The target is an HTH cro/C1-type domain-containing protein.

Target sequence: MDNHFVNTTEEEILNFYQNISKIVRNVRQKKGISQLDLALEIGIKSVAFYSNCESCRYGKHFNLEHLYKISKALDIDICSFFKYT

Starting minibinder: SELEKALSPVLKAMSPDIAEQILDVGKNILEGIQEGKEKEVIEIMSNAIGNFKKYMTKEQFKEFLDAIFQVAGGKMKGAKEIKKKMVDEFEAAQ

Co-folded model of the target and the binder:
Amino acid sequence: MDNHFVNTTEEEILNFYQNISKIVRNVRQKKGISQLDLALEIGIKSVAFYSNCESCRYGKHFNLEHLYKISKALDIDICSFFKYT
Amino acid sequence: SELEKALSPVLKAMSPDIAEQILDVGKNILEGIQEGKEKEVIEIMSNAIGNFKKYMTKEQFKEFLDAIFQVAGGKMKGAKEIKKKMVDEFEAAQ
């Protein structure tokens, strides 16, 4: 490794967020909840912003606070969002 | 904005909160068209069906898409076919 610590790429980081968002989408869809309803429940004012996060569009991704609130709204263990990593 | 003016008939028919969501989604679609991101645009339009099926008529959803494609100025190939598909899917979801 050429650096002091972990050698990661922007592509690896994007894949990490994409896997999390895929799990969020699958759980939300299985529960029959629209993106609009979930965004409003967790205090995200714009469904467009939520939608970009759920698909990692335009450099958007869910942060830890989003994931915590989503886990509560979907009644699921937050650790489930990281099982694909 | 040009998109806000084009969407005005649809926005005026909605509560302020829903109108804001519709405008923001329209801006998201328009940005994707202008950047040539066809797959993302289709995903955003598909999500809009689920988000707005309780708030719009089929005719209002068609007007929503019409306004966006008008402002986009033909930058997306197959716009007529895609719009028809999305409006048909919207009707089926109601």
């Amino acid at each position: 490794m050429d650096n002091h610590f972990v050698n990661t790429t922007e592509e690896e980081i994007l894949n990490f967020y994409q896997n999390i968002s895929k799990i969020v989408r699958n759980v939300r869809q299985k529960k029959g909840i629209s993106q609009l309803d979930l965004a409003l429940e967790i205090g995200i004012k714009s469904v467009a912003f939520y939608s970009n996060c759920e698909s990692c569009r335009y450099g958007k991704h869910f942060n830890l606070e989003h994931l915590y609130k989503i886990s509560k709204a979907l009644d699921i263990d937050i650790c489930s969002f990281f099982k694909y990593t | 904005s040009e998109l806000e003016k084009a969407l005005s008939p649809v926005l005026k028919a909605m509560s302020p909160d829903i109108a804001e969501q519709i405008l923001d989604v329209g801006k998201n679609i328009l940005e994707g068209i202008q950047e040539g991101k066809e797959k993302e645009v289709i995903e955003i339009m598909s999500n809009a069906i689920g988000n707005f099926k309780k708030y719009m008529t089929k005719e209002q959803f068609k007007e929503f898409l019409d306004a966006i494609f008008q402002v986009a100025g033909g930058k997306m190939k197959g716009a007529k076919e895609i719009k028809k598909k999305m409006v048909d899917e919207f009707e089926a979801a109601q």

All structures and binding effects described here are predicted by computation, not measured in the laboratory.

## Mutant 1: E43Y

E43, on the binder's helix 3, forms a salt bridge with target R57. Tyrosine here is predicted to weaken binding severely, and the model cannot place the binder reliably. Losing the charge pair is a likely cause, though the ring's bulk may contribute.

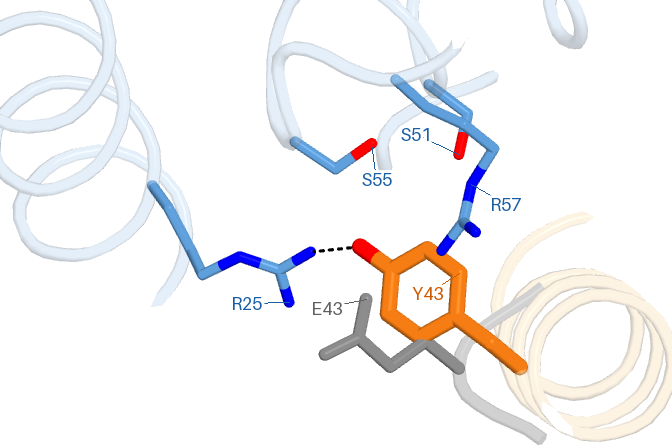
E43Y, with the old side chain in gray, the new one in orange, and target R25, S51, S55 and R57 in blue. Each close-up shows one of several predicted models, with close polar atoms joined by dashes; some don't hold up in repeat predictions, and the text doesn't count them.

## Mutant 2: I44Y

Next door, the binder's I44 rests against the same target arginine. With tyrosine, the mutant is far less likely to bind than the starting design, by the model. No dependable complex emerges, perhaps because the ring is too large for the space isoleucine occupies.

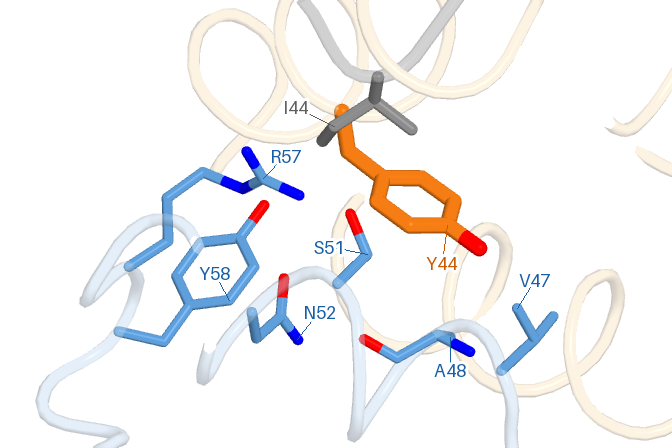
I44Y among target A48, S51, N52 and R57.

## Mutant 3: Q21Y/G50M

Q21, on binder helix 2, lies against target L36 and V47 and hydrogen-bonds to the backbone of K45 and V47. Binder G50, on helix 3, only grazes target S34. The pair is predicted to be strongly deleterious, leaving no well-defined binding mode. Tyrosine probably cannot reproduce the glutamine's hydrogen bonds, but the two effects cannot be separated.

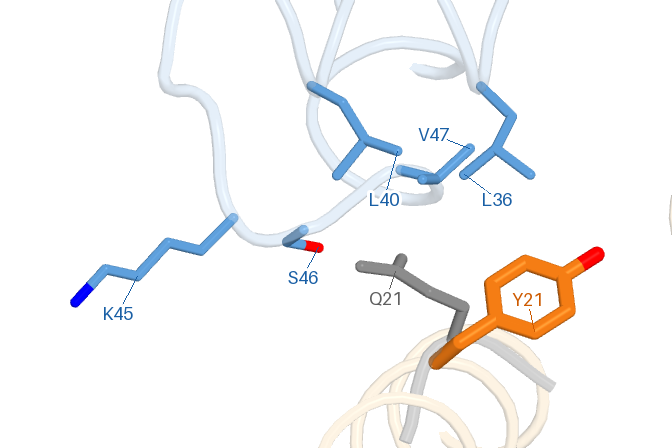
Q21Y near target L36, K45 and V47.

## Mutant 4: N28L

On helix 2, binder N28 touches target A48 and hydrogen-bonds to N52. Predicted affinity is much higher with leucine, and this mutant becomes the running best.

L28 sits against both A48 and N52, suggesting that nonpolar coverage of this patch is worth more than the hydrogen bond. Binder E31 and E35 now reach target Y58, E35 with a hydrogen bond. In exchange, binder V25 and E40 lose contact with target A48 and R57, respectively, and binder N47 loses its hydrogen bond to target S51.

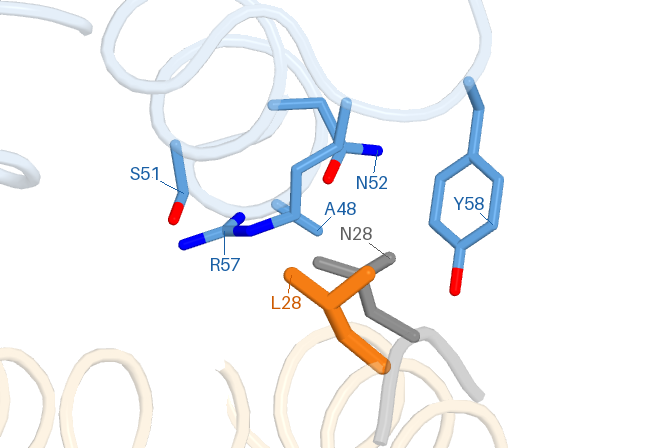
N28L beside target A48, N52 and Y58.

## Mutant 5: L28D

Aspartate replaces the leucine covering target A48 and N52. In silico, the mutant underperforms the running best by a wide margin. Its placement is uncertain, plausibly because a short, charged side chain covers little surface and is costly to strip of water.

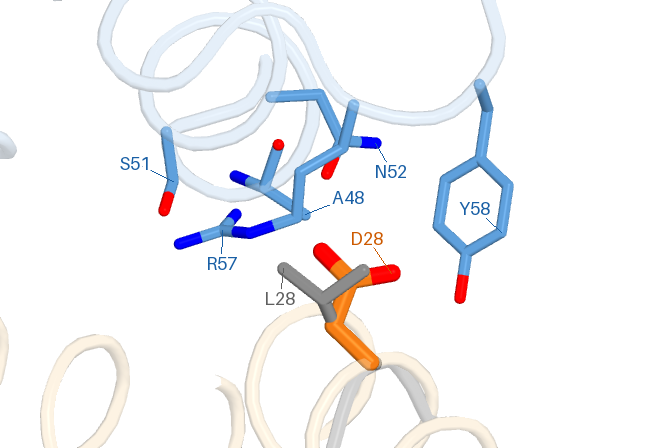
L28D laid onto the earlier design's pose, near target A48 and N52.

## Mutant 6: K54L

In the running best, the loop residue K54 pairs with target D37. Leucine is predicted to be highly deleterious, and the model settles on no clear arrangement. Leucine cannot make that salt bridge, which may help anchor the loop.

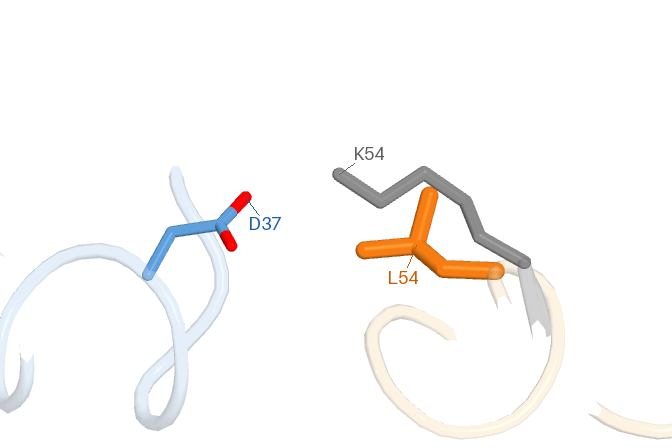
K54L overlaid on the earlier design's pose, opposite target D37.

## Mutant 7: L28D/E31K

Both substitutions fall on binder helix 2, where L28 meets target A48 and N52, and E31 leans on target Y58. Together they lower predicted affinity sharply. D28 hydrogen-bonds to N52, but K31 hardly reaches Y58, and binder E35 lets go of it. Binder E40 and N47 regain their starting contacts, apparently without compensating. L28D alone causes a large drop, so the effect of E31K is unclear.

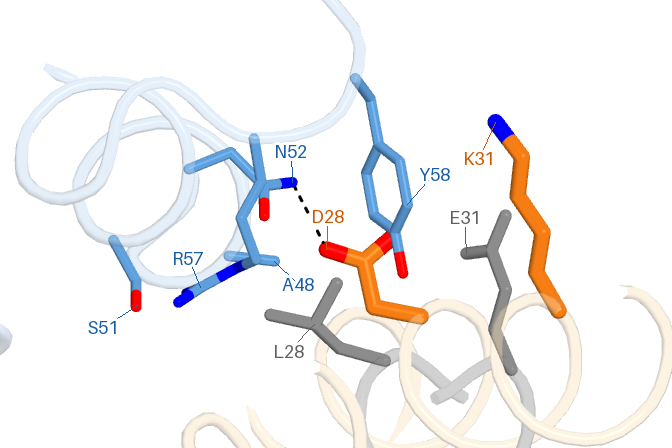
L28D/E31K with target A48, N52 and Y58.

## Mutant 8: Q21H

Histidine replaces the glutamine that touches target L36 and V47 and bonds to the backbone of K45 and V47. By the model, binding becomes much less likely, with no trustworthy pose. Histidine can hydrogen-bond too, but its ring presumably lacks the reach and geometry of the flexible amide.

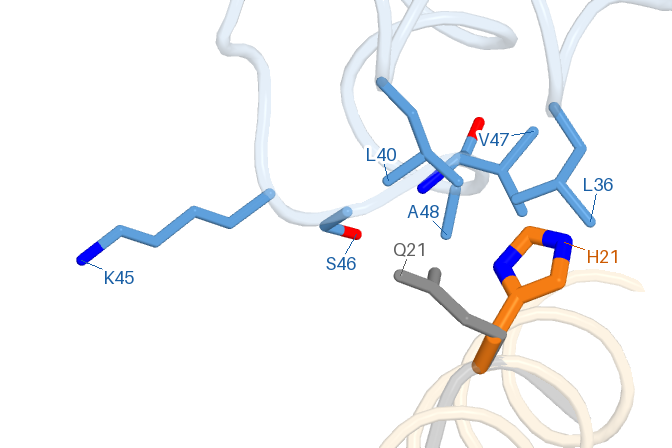
Q21H superimposed on the earlier design's pose, by target L36, K45 and V47.

## Mutant 9: I44N

Binder I44, which lies against target R57, becomes a small polar residue. The substitution is predicted to weaken binding greatly. N44 hydrogen-bonds to target S51 and R57, and binder Y55 meets target L36, but L28, E31 and E35 on helix 2 lose interactions with target N52 and Y58. Taken with I44Y, this suggests a site suited to a medium-sized aliphatic side chain.

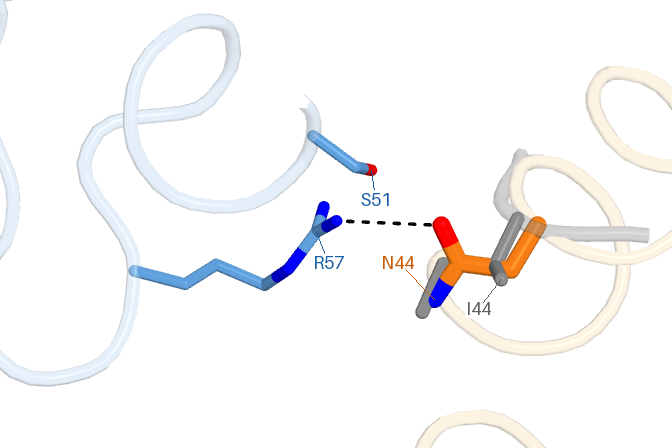
I44N next to target S51 and R57.

## Mutant 10: E40D/N47L

On binder helix 3, E40 just brushes target R57, while N47 rests on target Q35. The combination is predicted to be roughly neutral and is not carried forward. D40 contacts R57, and L47 stays against Q35. Target Y58 gains binder K37 as a partner but loses binder E35, so small gains and losses may cancel.

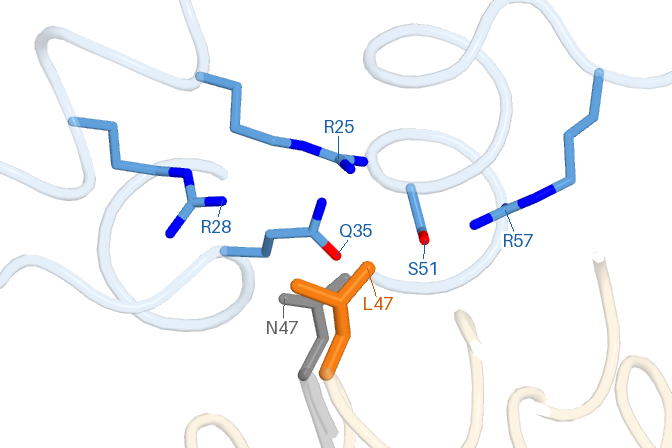
N47L near target R25, Q35 and S51.

## Mutant 11: N51L

From helix 3, binder N51 hydrogen-bonds to the backbone of target Q35 and L36 and nestles against L36. Leucine heavily underperforms in silico, and the docking becomes unreliable. Although similar in size, its side chain cannot make those hydrogen bonds, which probably hold the helix in register.

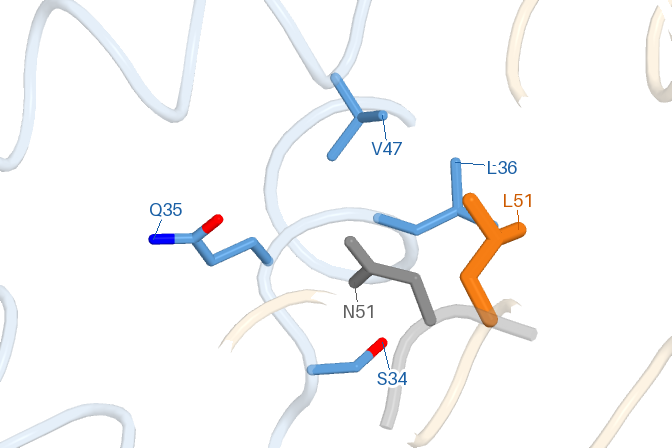
L51 of the N51L mutant laid onto the earlier design's pose, beside target Q35 and L36.

## Mutant 12: L28S

Serine takes the place of the leucine over target A48 and N52. Predicted affinity is far lower. S28 scarcely reaches A48, and the binder shifts: its I18 meets target L40 and its E20 pairs with target K45, while contacts with target V47 and Y58 are lost. Since serine is uncharged, the common problem with polar residues here seems to be missing nonpolar bulk.

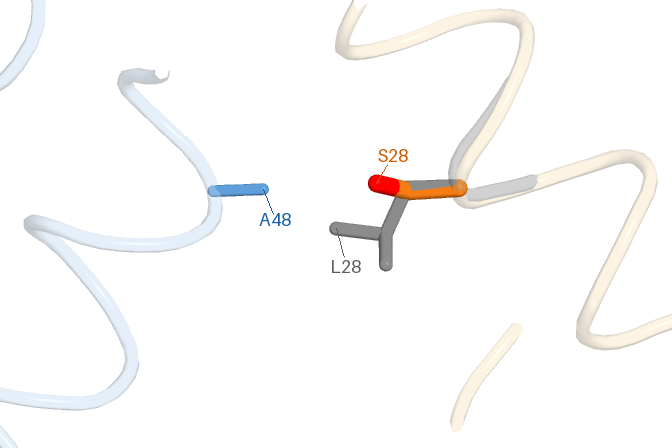
L28S and target A48, with the old binder laid onto the new pose.

## Mutant 13: E43F

In the running best, E43 forms salt bridges with target R25 and R57 and a hydrogen bond with S55. Phenylalanine makes binding far less likely, by the model, which finds no convincing complex. As with tyrosine, an uncharged ring appears ill suited to this basic patch.

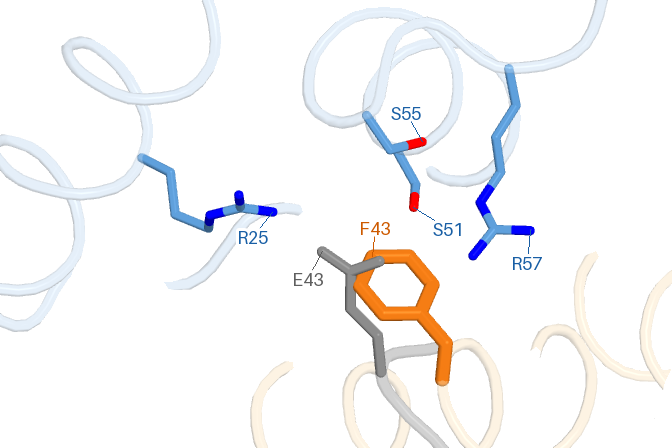
E43F among target R25, S55 and R57.

## Mutant 14: K37N/N47D

K37, in a binder loop, makes only glancing contact with target Y58, and binder N47 lies on target Q35. This pair is predicted to strengthen binding and joins N28L in the running best.

N37 remains marginal to Y58. D47 stays against Q35, hydrogen-bonds to it and adds a salt bridge to target R25, despite the like charge of target E54 nearby. Binder E40 and Y55 also settle against target R57 and L36, respectively. The new charge pair is an attractive explanation, but neither substitution is tested alone.

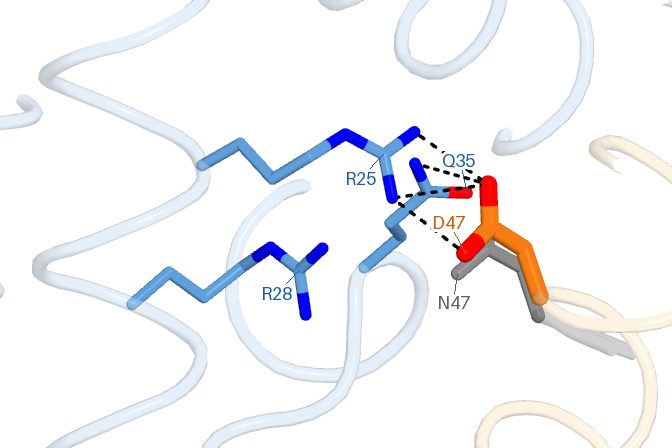
N47D with target R25, R28 and Q35.

## Mutant 15: E43Q/N51W

Binder E43 now bonds to target S55 and R57, while binder N51 holds the backbone of target Q35 and L36. Changing both is predicted to be severely deleterious, and the binder's position is unresolved. Glutamine removes the charge and tryptophan replaces a compact amide with a large ring; either could be responsible.

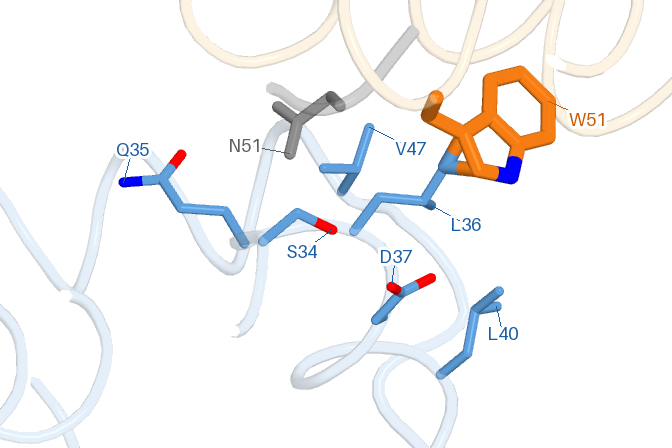
N51W beside target Q35, L36 and D37.

## Mutant 16: E20K

E20, on binder helix 2, has no persistent contact with the target. The charge reversal outperforms the running best in silico and is kept. K20 has no steady partner either, although binder D24 gains a hydrogen bond to target S46 and binder N37 closes on target Y58. Direct contacts at position 20 do not explain the gain; longer-range electrostatics might.

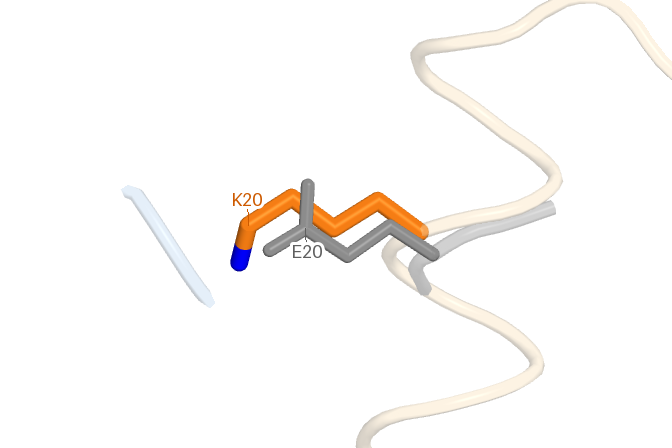
E20K, with no target residue close enough to draw.

## Mutant 17: Q21H/L28D

Binder Q21 touches target L36 and V47 and bonds to the K45 and V47 backbone, while binder L28 now covers target A48, N52 and Y58. The double mutant has much lower predicted affinity than the running best. It docks differently, with H21 bonding to target Q35 and touching V47 and A48, and D28 pairing with target R57. Each substitution is deleterious alone in the model, and these new contacts apparently cannot replace the old ones.

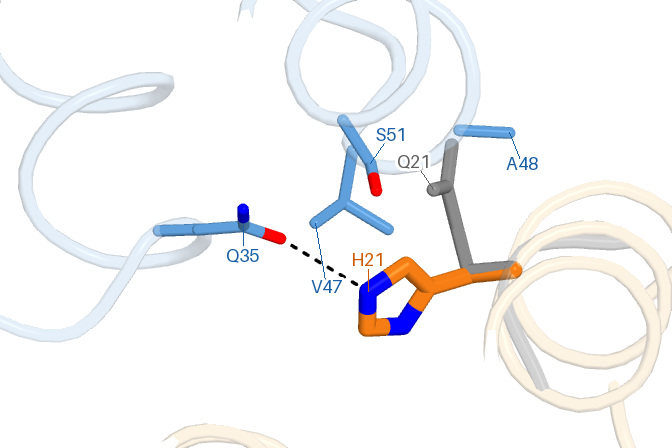
Q21H near target Q35, V47 and A48, with the old binder laid onto the new pose.

## What the predictions favor

The best design overall is mutant 16, carrying E20K/N28L/K37N/N47D, with far higher predicted affinity than the start and a confidently modelled interface.

Final sequence: SELEKALSPVLKAMSPDIAKQILDVGKLILEGIQEGNEKEVIEIMSDAIGNFKKYMTKEQFKEFLDAIFQVAGGKMKGAKEIKKKMVDEFEAAQ

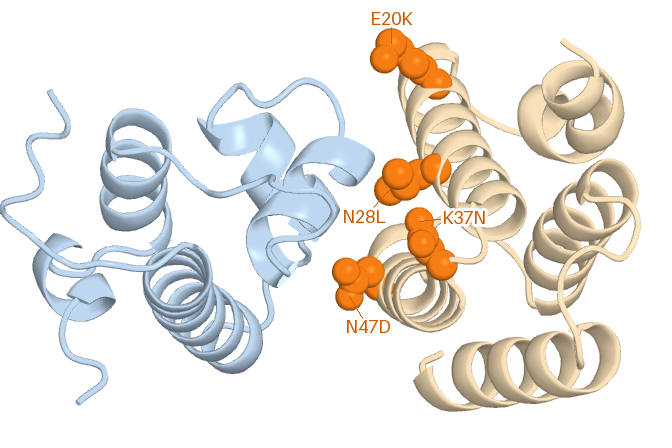
The final complex, with the target in pale blue, the binder in pale orange and side chains that differ from the start as orange spheres.

On binder helix 2, the predictions favor leucine at 28, covering target A48, N52 and Y58, and glutamine at 21, bonding to the target backbone at K45 and V47. On helix 3, they favor another backbone-binding amide, N51, against target Q35 and L36, and the aliphatic I44 against target R57.

They also favor complementary charges: binder E43 facing target R57, and binder K54 facing target D37. Binder D47 reaches both target R25 and R57 in the final model, though its benefit is seen only alongside K37N. Lysine is preferred to glutamate at binder position 20, without a direct contact.

On the binder, the predictions argue against small polar or acidic residues at 28, aromatic rings at 43 or 44, asparagine at 44, removing the charge at 54, and replacing the amides at 21 and 51.